# A nanobody at the surface of a DUF6966 protein

The target, a DUF6966 domain-containing protein from Betaproteobacteria: MMKTQETQATLTRMAELLRIGEINDWAIALESLGKEMAVDPNRASAKILAMYGGMGSLNDLILYRAGQPLTKENAELDALRAKLHALCHG

The starting nanobody, numbered sequentially along its chain: QVQLVETGGGLVQAGGSLRLSCAASGSTPVILQMGWFRQAPGKEREFVATINLLNGRTYYADSVKGRFTISRDNGKNMVYLQMHSLKPEDTAIYYCAATDSWDTIDPEDYDYWGQGTQVTVSS

Backbone model:
Amino acid sequence: MMKTQETQATLTRMAELLRIGEINDWAIALESLGKEMAVDPNRASAKILAMYGGMGSLNDLILYRAGQPLTKENAELDALRAKLHALCHG
Amino acid sequence: QVQLVETGGGLVQAGGSLRLSCAASGSTPVILQMGWFRQAPGKEREFVATINLLNGRTYYADSVKGRFTISRDNGKNMVYLQMHSLKPEDTAIYYCAATDSWDTIDPEDYDYWGQGTQVTVSS
Repeated sequence: MMKTQETQATLTRMAELLRIGEINDWAIALESLGKEMAVDPNRASAKILAMYGGMGSLNDLILYRAGQPLTKENAELDALRAKLHALCHG
Repeated sequence: QVQLVETGGGLVQAGGSLRLSCAASGSTPVILQMGWFRQAPGKEREFVATINLLNGRTYYADSVKGRFTISRDNGKNMVYLQMHSLKPEDTAIYYCAATDSWDTIDPEDYDYWGQGTQVTVSS
């Protein structure tokens, strides 16, 4: 389905940004959820949505390099987080 | 496949301490929550302590709060259970378990289990 492919592409790009910011554990988690989207999209979507709430959630991630925020990368990550949330809700 | 190997069990006197370790290895899927469950003879497996591997949030059974501490080593795929003030009631087989479910204490959500390590607390 187009929605599944768009969700996978969104997860892939988010993981790339996370690796640029050296948040590799999260990148690995999102890459794995991208693979799960092909097999069980409802379960993968529920897992993704669970990551948005609370302290230490997906929403708390900020990308840095050498102690400096990566302004352009963070702006793109913000847009992708919103897109991903909408894709999984709807 | 994920493989879990527990170490650190043994016989200890009441009031003593033990540290359990669990090493996770193998290929996907990704693991998001790990922890310890225990089973005494004739009883159901019960939740002891779990930890979220991405944010470090911990959960403890009421019976072990203040005595047990779960922790993780981000770089080594290791989870530890530090046990203090051990009681004979803590005697059980302790299992390491892992899942890709977020922030869960329910053993039914755990897909991968170690072989278990015996902890025996003598009075």

All structures and all effects of sequence changes described here were computed, not measured.

## The binder's three loops

The first template was the starting nanobody, which had no reliably modelled pose and so no assignable contacts. The first mutant combined N55G in CDR2 with D106R in CDR3. It was expected to bind the target less tightly than the template. Its placement was also uncertain, leaving no structural explanation.

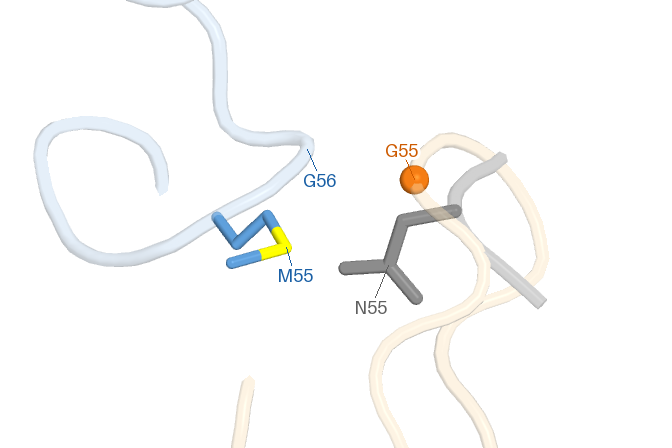
N55G near target M55 and G56, with the old side chain gray, the new one orange and target residues blue. Only one of the repeated predictions is pictured each time, with dashes for its possible hydrogen bonds; the discussion ignores those that don't recur across predictions.

L54W in CDR2 and D100P in CDR3 likewise replaced residues without known partners. As a variant of the template, this mutant was a weaker predicted binder. It found no dependable pose, so the cost of the larger ring could not be separated from that of the rigid, uncharged proline.

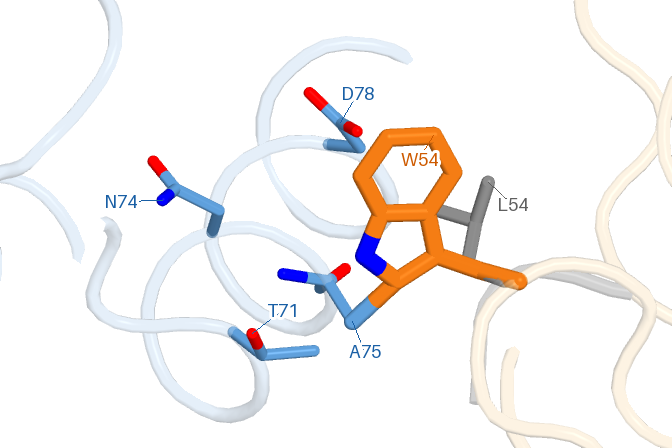
L54W near target T71, N74, A75 and D78, with the old binder laid onto the new pose.

L32F in CDR1 and G56R in CDR2 came next, again at positions with undefined contacts. Predicted affinity improved, and this mutant became the template. A credible pose emerged, with binder F32 resting on target K47 and M51 and binder R56 forming a salt bridge to target D25. An aromatic ring suits methionine and the hydrocarbon stem of lysine, while arginine complements a carboxylate. Either change, or both, may have settled the pose.

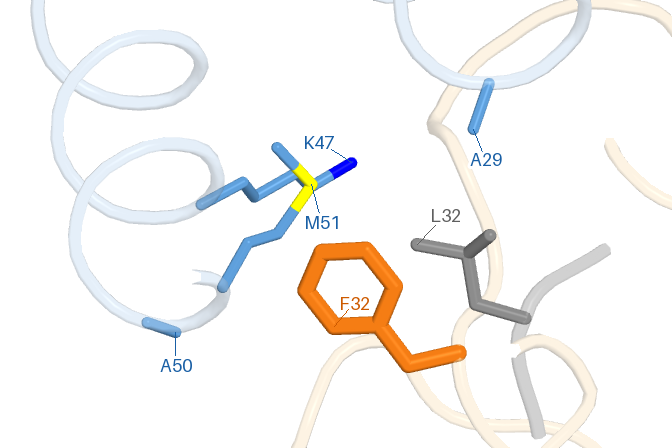
L32F beside target A29, K47, A50 and M51.

## Against the target's helices and glycine-rich loop

P29F altered a CDR1 proline that grazed target E36, R43 and K47, and N55P altered an asparagine lying against target G56. The mutant was expected to bind far less tightly than the template, and its pose became uncertain. Removing proline from one loop and adding it to another may have disturbed the shape of either.

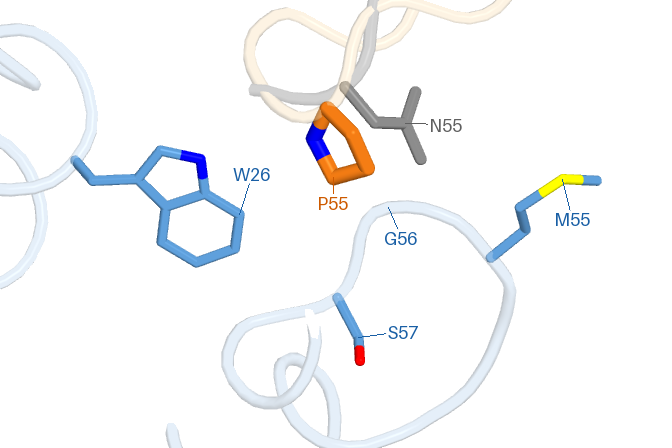
N55P near target W26, M55, G56 and S57, with the mutant laid onto the earlier design's pose.

W102T, alone, replaced the CDR3 tryptophan that packed against target M51. This mutant was a much weaker predicted binder than the template and had no trustworthy pose. Here the loss belonged to a single change. Threonine probably could not reproduce the broad contact between the indole ring and methionine.

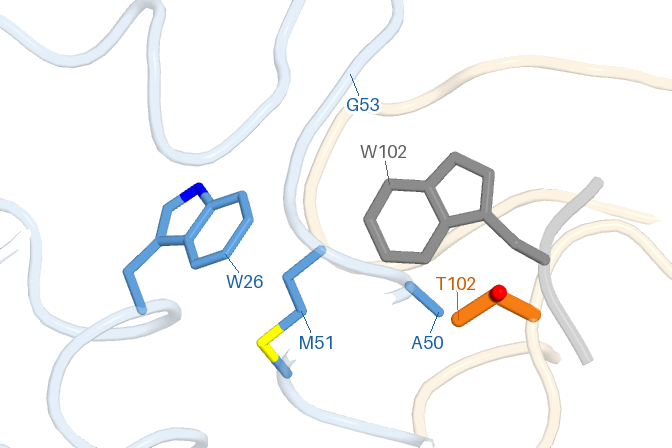
W102T beside target W26, A50, M51 and G53.

V30I and L54Y enlarged two hydrophobic residues. Binder V30 had rested on target S32 and L33, and binder L54 on target D25, W26 and A29. Predicted affinity fell sharply, and the pose was no longer secure. At least one of these sites may have had little room to spare, since helix surfaces can be selective about side-chain shape.

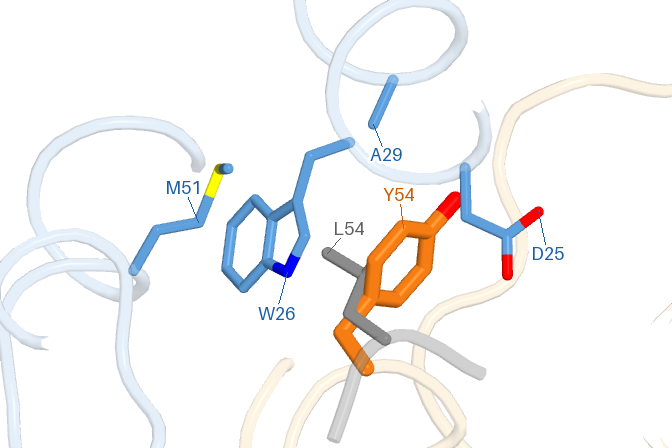
L54Y beside target D25, W26, A29 and M51.

V30N put an amide where valine met target S32 and L33, while N55Q lengthened the binder residue next to target G56. The mutant was expected to bind less tightly than the template and could not be placed reliably. A polar group is a poor partner for leucine, although the longer glutamine may also have contributed.

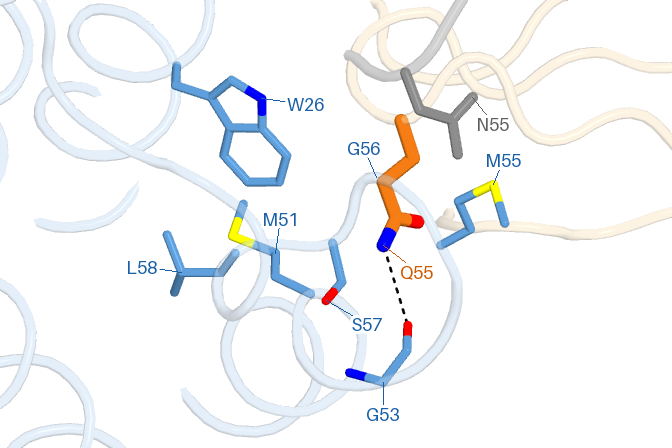
N55Q near target W26, M51 and the G53 to L58 segment.

V30R changed the same valine, and D100W replaced the CDR3 aspartate that formed salt bridges with target R43 and K47 and packed against the lysine. This mutant was a far weaker predicted binder, with no settled pose. Losing an acid and adding a base near a positively charged patch could both have been costly.

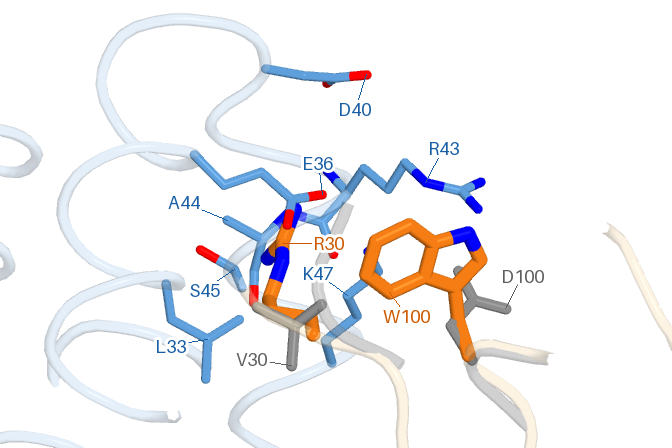
V30R and D100W near target L33, E36, R43 and K47, with the mutant laid onto the earlier design's pose.

V30D placed an acid at the contact with target S32 and L33, and L54F placed a ring at the contact with target D25, W26 and A29. Predicted affinity worsened greatly, and the binding mode became unclear. A charge against leucine or crowding by phenylalanine could explain this, but the pairing left the cause open.

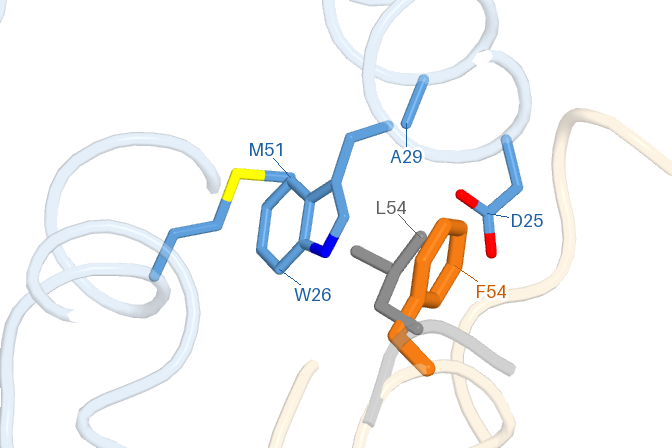
L54F beside target D25, W26, A29 and M51.

## The basic patch and the rim

T28I changed a CDR1 residue with no lasting target contact, and D100W again replaced the partner of target R43 and K47. The mutant was expected to bind less tightly than the template, although it kept a pose. Binder I28 made no steady contact, while W100 lay against target A46, K47 and A50 without the salt bridges. Binder W102 gained contact with target W26, but F32 left target K47, and framework G75 lost a backbone hydrogen bond to target D25. The new packing apparently did not repay the lost polar interactions.

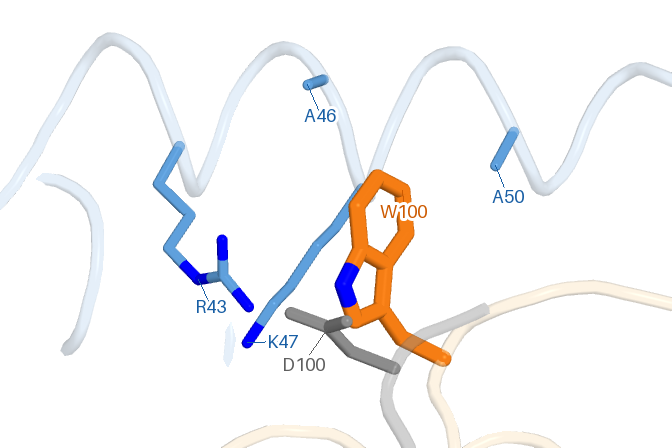
D100W among target R43, A46, K47 and A50.

T28S trimmed the same CDR1 threonine, and R57K replaced a CDR2 arginine that only brushed target M55. This mutant was a stronger predicted binder and became the template. Binder S28 lightly touched target E36, K57 had no persistent partner, and W102 gained packing against target W26. That last contact had also appeared in the previous, weaker mutant, so the contacts did not clearly explain the gain.

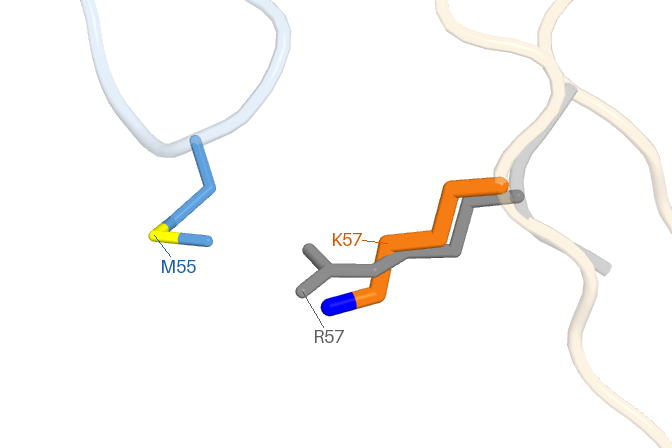
R57K near target M55.

P29K replaced the proline that skimmed target E36 and K47, and W102M replaced the tryptophan now lying against target W26, A50 and M51. Predicted affinity dropped steeply, and no reliable pose remained. Together with W102T, this suggested that the site needed the broad ring and not merely a hydrophobic side chain, though lysine near target K47 may have added to the loss.

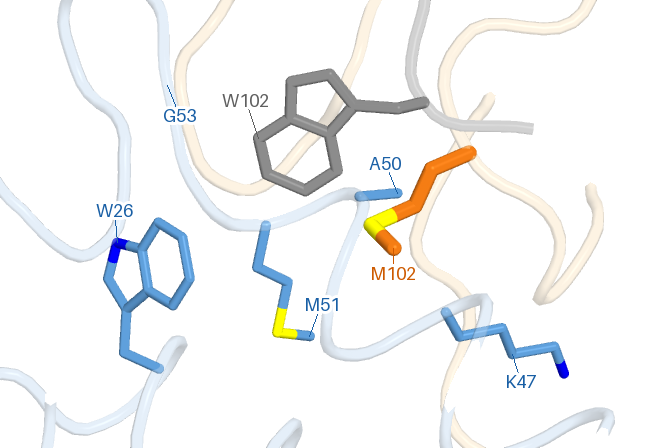
W102M among target W26, K47, A50, M51 and G53.

P29R changed that proline again, alongside F32D at the ring that covered target K47 and M51. The mutant was expected to bind much less tightly than the template, and its placement was doubtful. Aspartate might pair with lysine, but it offers methionine little nonpolar surface. Arginine could also have altered the loop or repelled the target's basic residues.

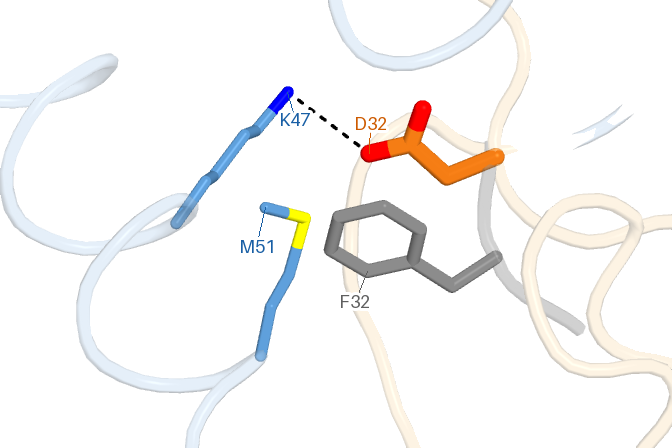
F32D beside target K47 and M51.

P107L, alone, changed a CDR3 proline that had no regular contact with the target. The mutant was a stronger predicted binder and became the template. Leucine made no regular contact either. Releasing the proline's backbone constraint may have helped CDR3 present D100 and W102, but the contacts offered no direct explanation.

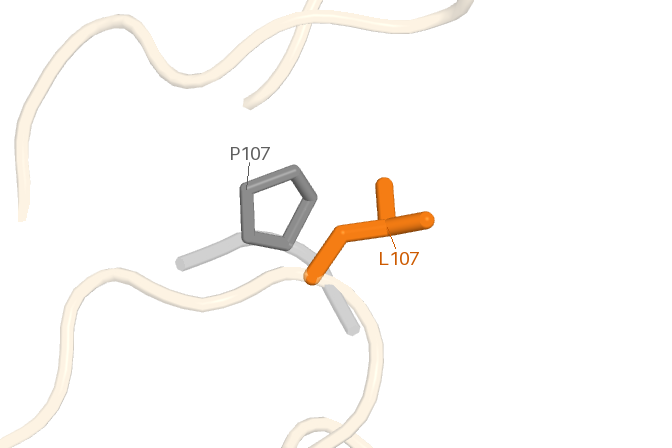
P107L, with no target residue close enough to be drawn.

## Around target K47 and G56

V30Q was paired with N55Y. In this template, binder V30 packed against target A29 and L33 and made backbone hydrogen bonds to target E36 and K47, while binder N55 lay on target G56. Predicted affinity worsened markedly, and the pose lost definition. Every replacement of V30 had now fared worse, consistent with a snug site for valine, although each had come with a second change.

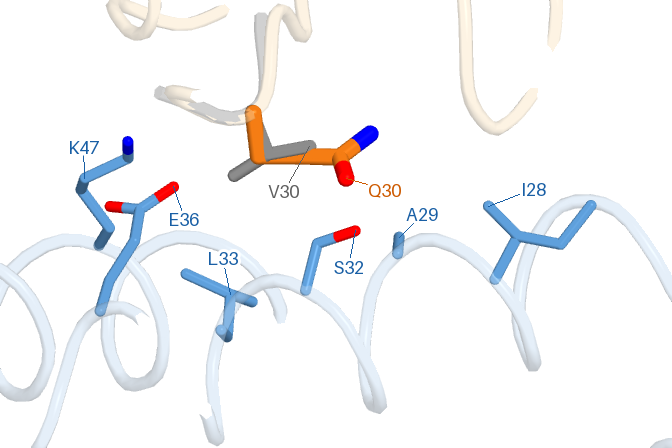
V30Q near target A29, S32, L33, E36 and K47, with the mutant laid onto the earlier design's pose.

S28I replaced the serine that just reached target E36, and F32H replaced the ring on target K47 and M51. The mutant was expected to bind far less tightly than the template and lacked a convincing pose. Isoleucine at binder position 28 had earlier been compatible with a pose, so histidine, smaller and more polar than phenylalanine, was the likelier cause.

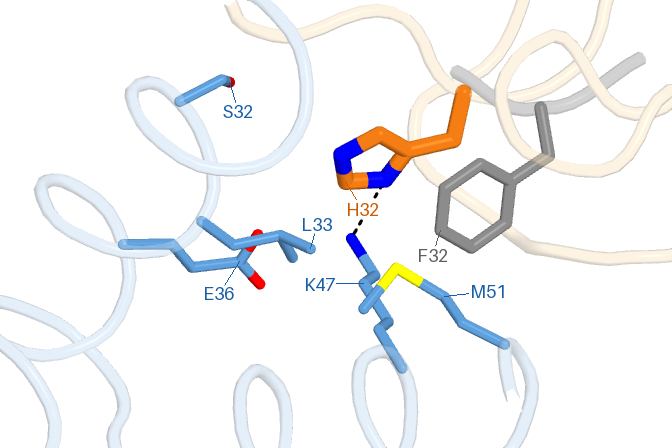
F32H near target S32, L33, E36, K47 and M51.

S27R changed a CDR1 serine in glancing contact with target S32, and D100Q neutralized the acid paired with target R43 and K47. This mutant was a much weaker predicted binder, with no dependable pose. Glutamine can form hydrogen bonds but not salt bridges. As with D100W, the missing charge was a plausible cause, though the added arginine could not be cleared.

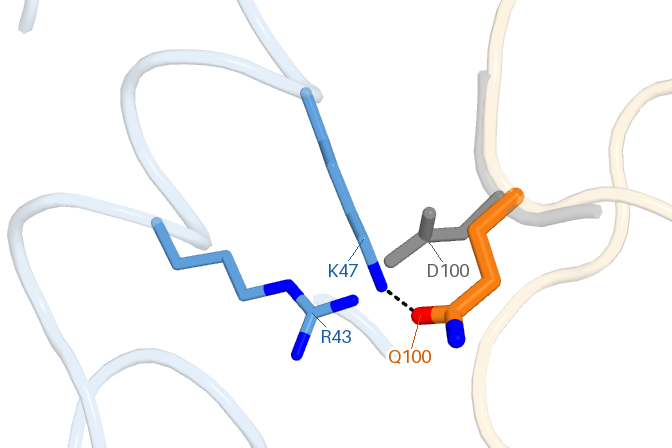
D100Q beside target R43 and K47.

N55L replaced the asparagine on target G56, and D103E lengthened a CDR3 acid that had no steady partner. Predicted affinity improved, and both changes were kept. Binder L55 packed on target G56 and S57, while E103 still made no lasting contact. Binder W102 gained hydrogen bonds to the backbone of target A50 and G53, and V30 traded contact with target A29 for S32. Leucine may have covered the loop better than the glycine, proline, glutamine or tyrosine tried earlier, but the gain could not be assigned to one change.

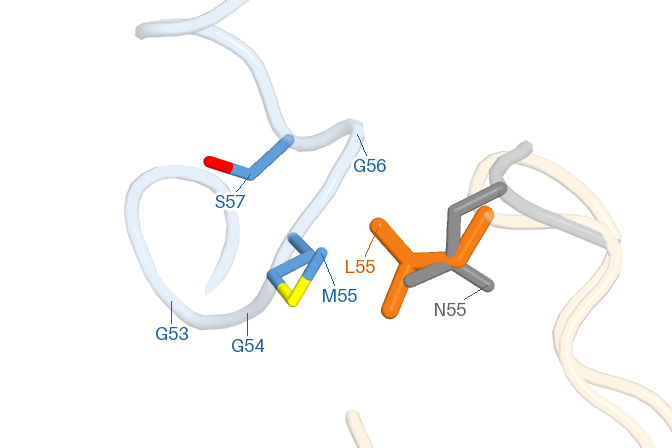
N55L against target G53, G54, M55, G56 and S57.

## The whole interface

The last mutant was the best design overall. It carried T28S, L32F, N55L, G56R, R57K, D103E and P107L, had a confidently modelled interface, and was predicted to bind far better than the starting nanobody.

Its sequence: QVQLVETGGGLVQAGGSLRLSCAASGSSPVIFQMGWFRQAPGKEREFVATINLLLRKTYYADSVKGRFTISRDNGKNMVYLQMHSLKPEDTAIYYCAATDSWETIDLEDYDYWGQGTQVTVSS

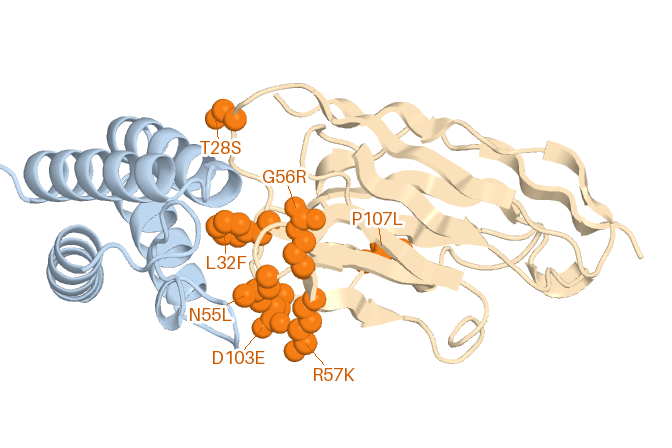
The final complex, with the target pale blue, the binder pale orange and the side chains that differ from the start shown as orange spheres.

The predictions favored aromatic residues around target M51. Binder F32 covered K47 and M51, while W102 packed on W26, A50 and M51 and hydrogen-bonded to the target backbone at A50 and G53. Tryptophan at 102 was the best-supported requirement, because it was tested alone. Elsewhere, aliphatic side chains were favored: binder V30 on target S32 and L33, with its backbone bonded to E36 and K47; binder L54 on target D25, W26 and A29; and binder L55 on target G56 and S57.

Complementary charges flanked this packing. The models favored an acid at binder position 100 for target R43 and K47, and basic residues, binder R56 and framework R72, for target D25. At the rim, S28, K57, E103 and L107 accompanied predicted gains despite little or no contact.

The predictions argued against shrinking W102 and, less firmly because those changes came in pairs, against replacing P29, putting larger or polar residues at 30, polar residues at 32 or aromatic rings at 54, and removing the negative charge at 100.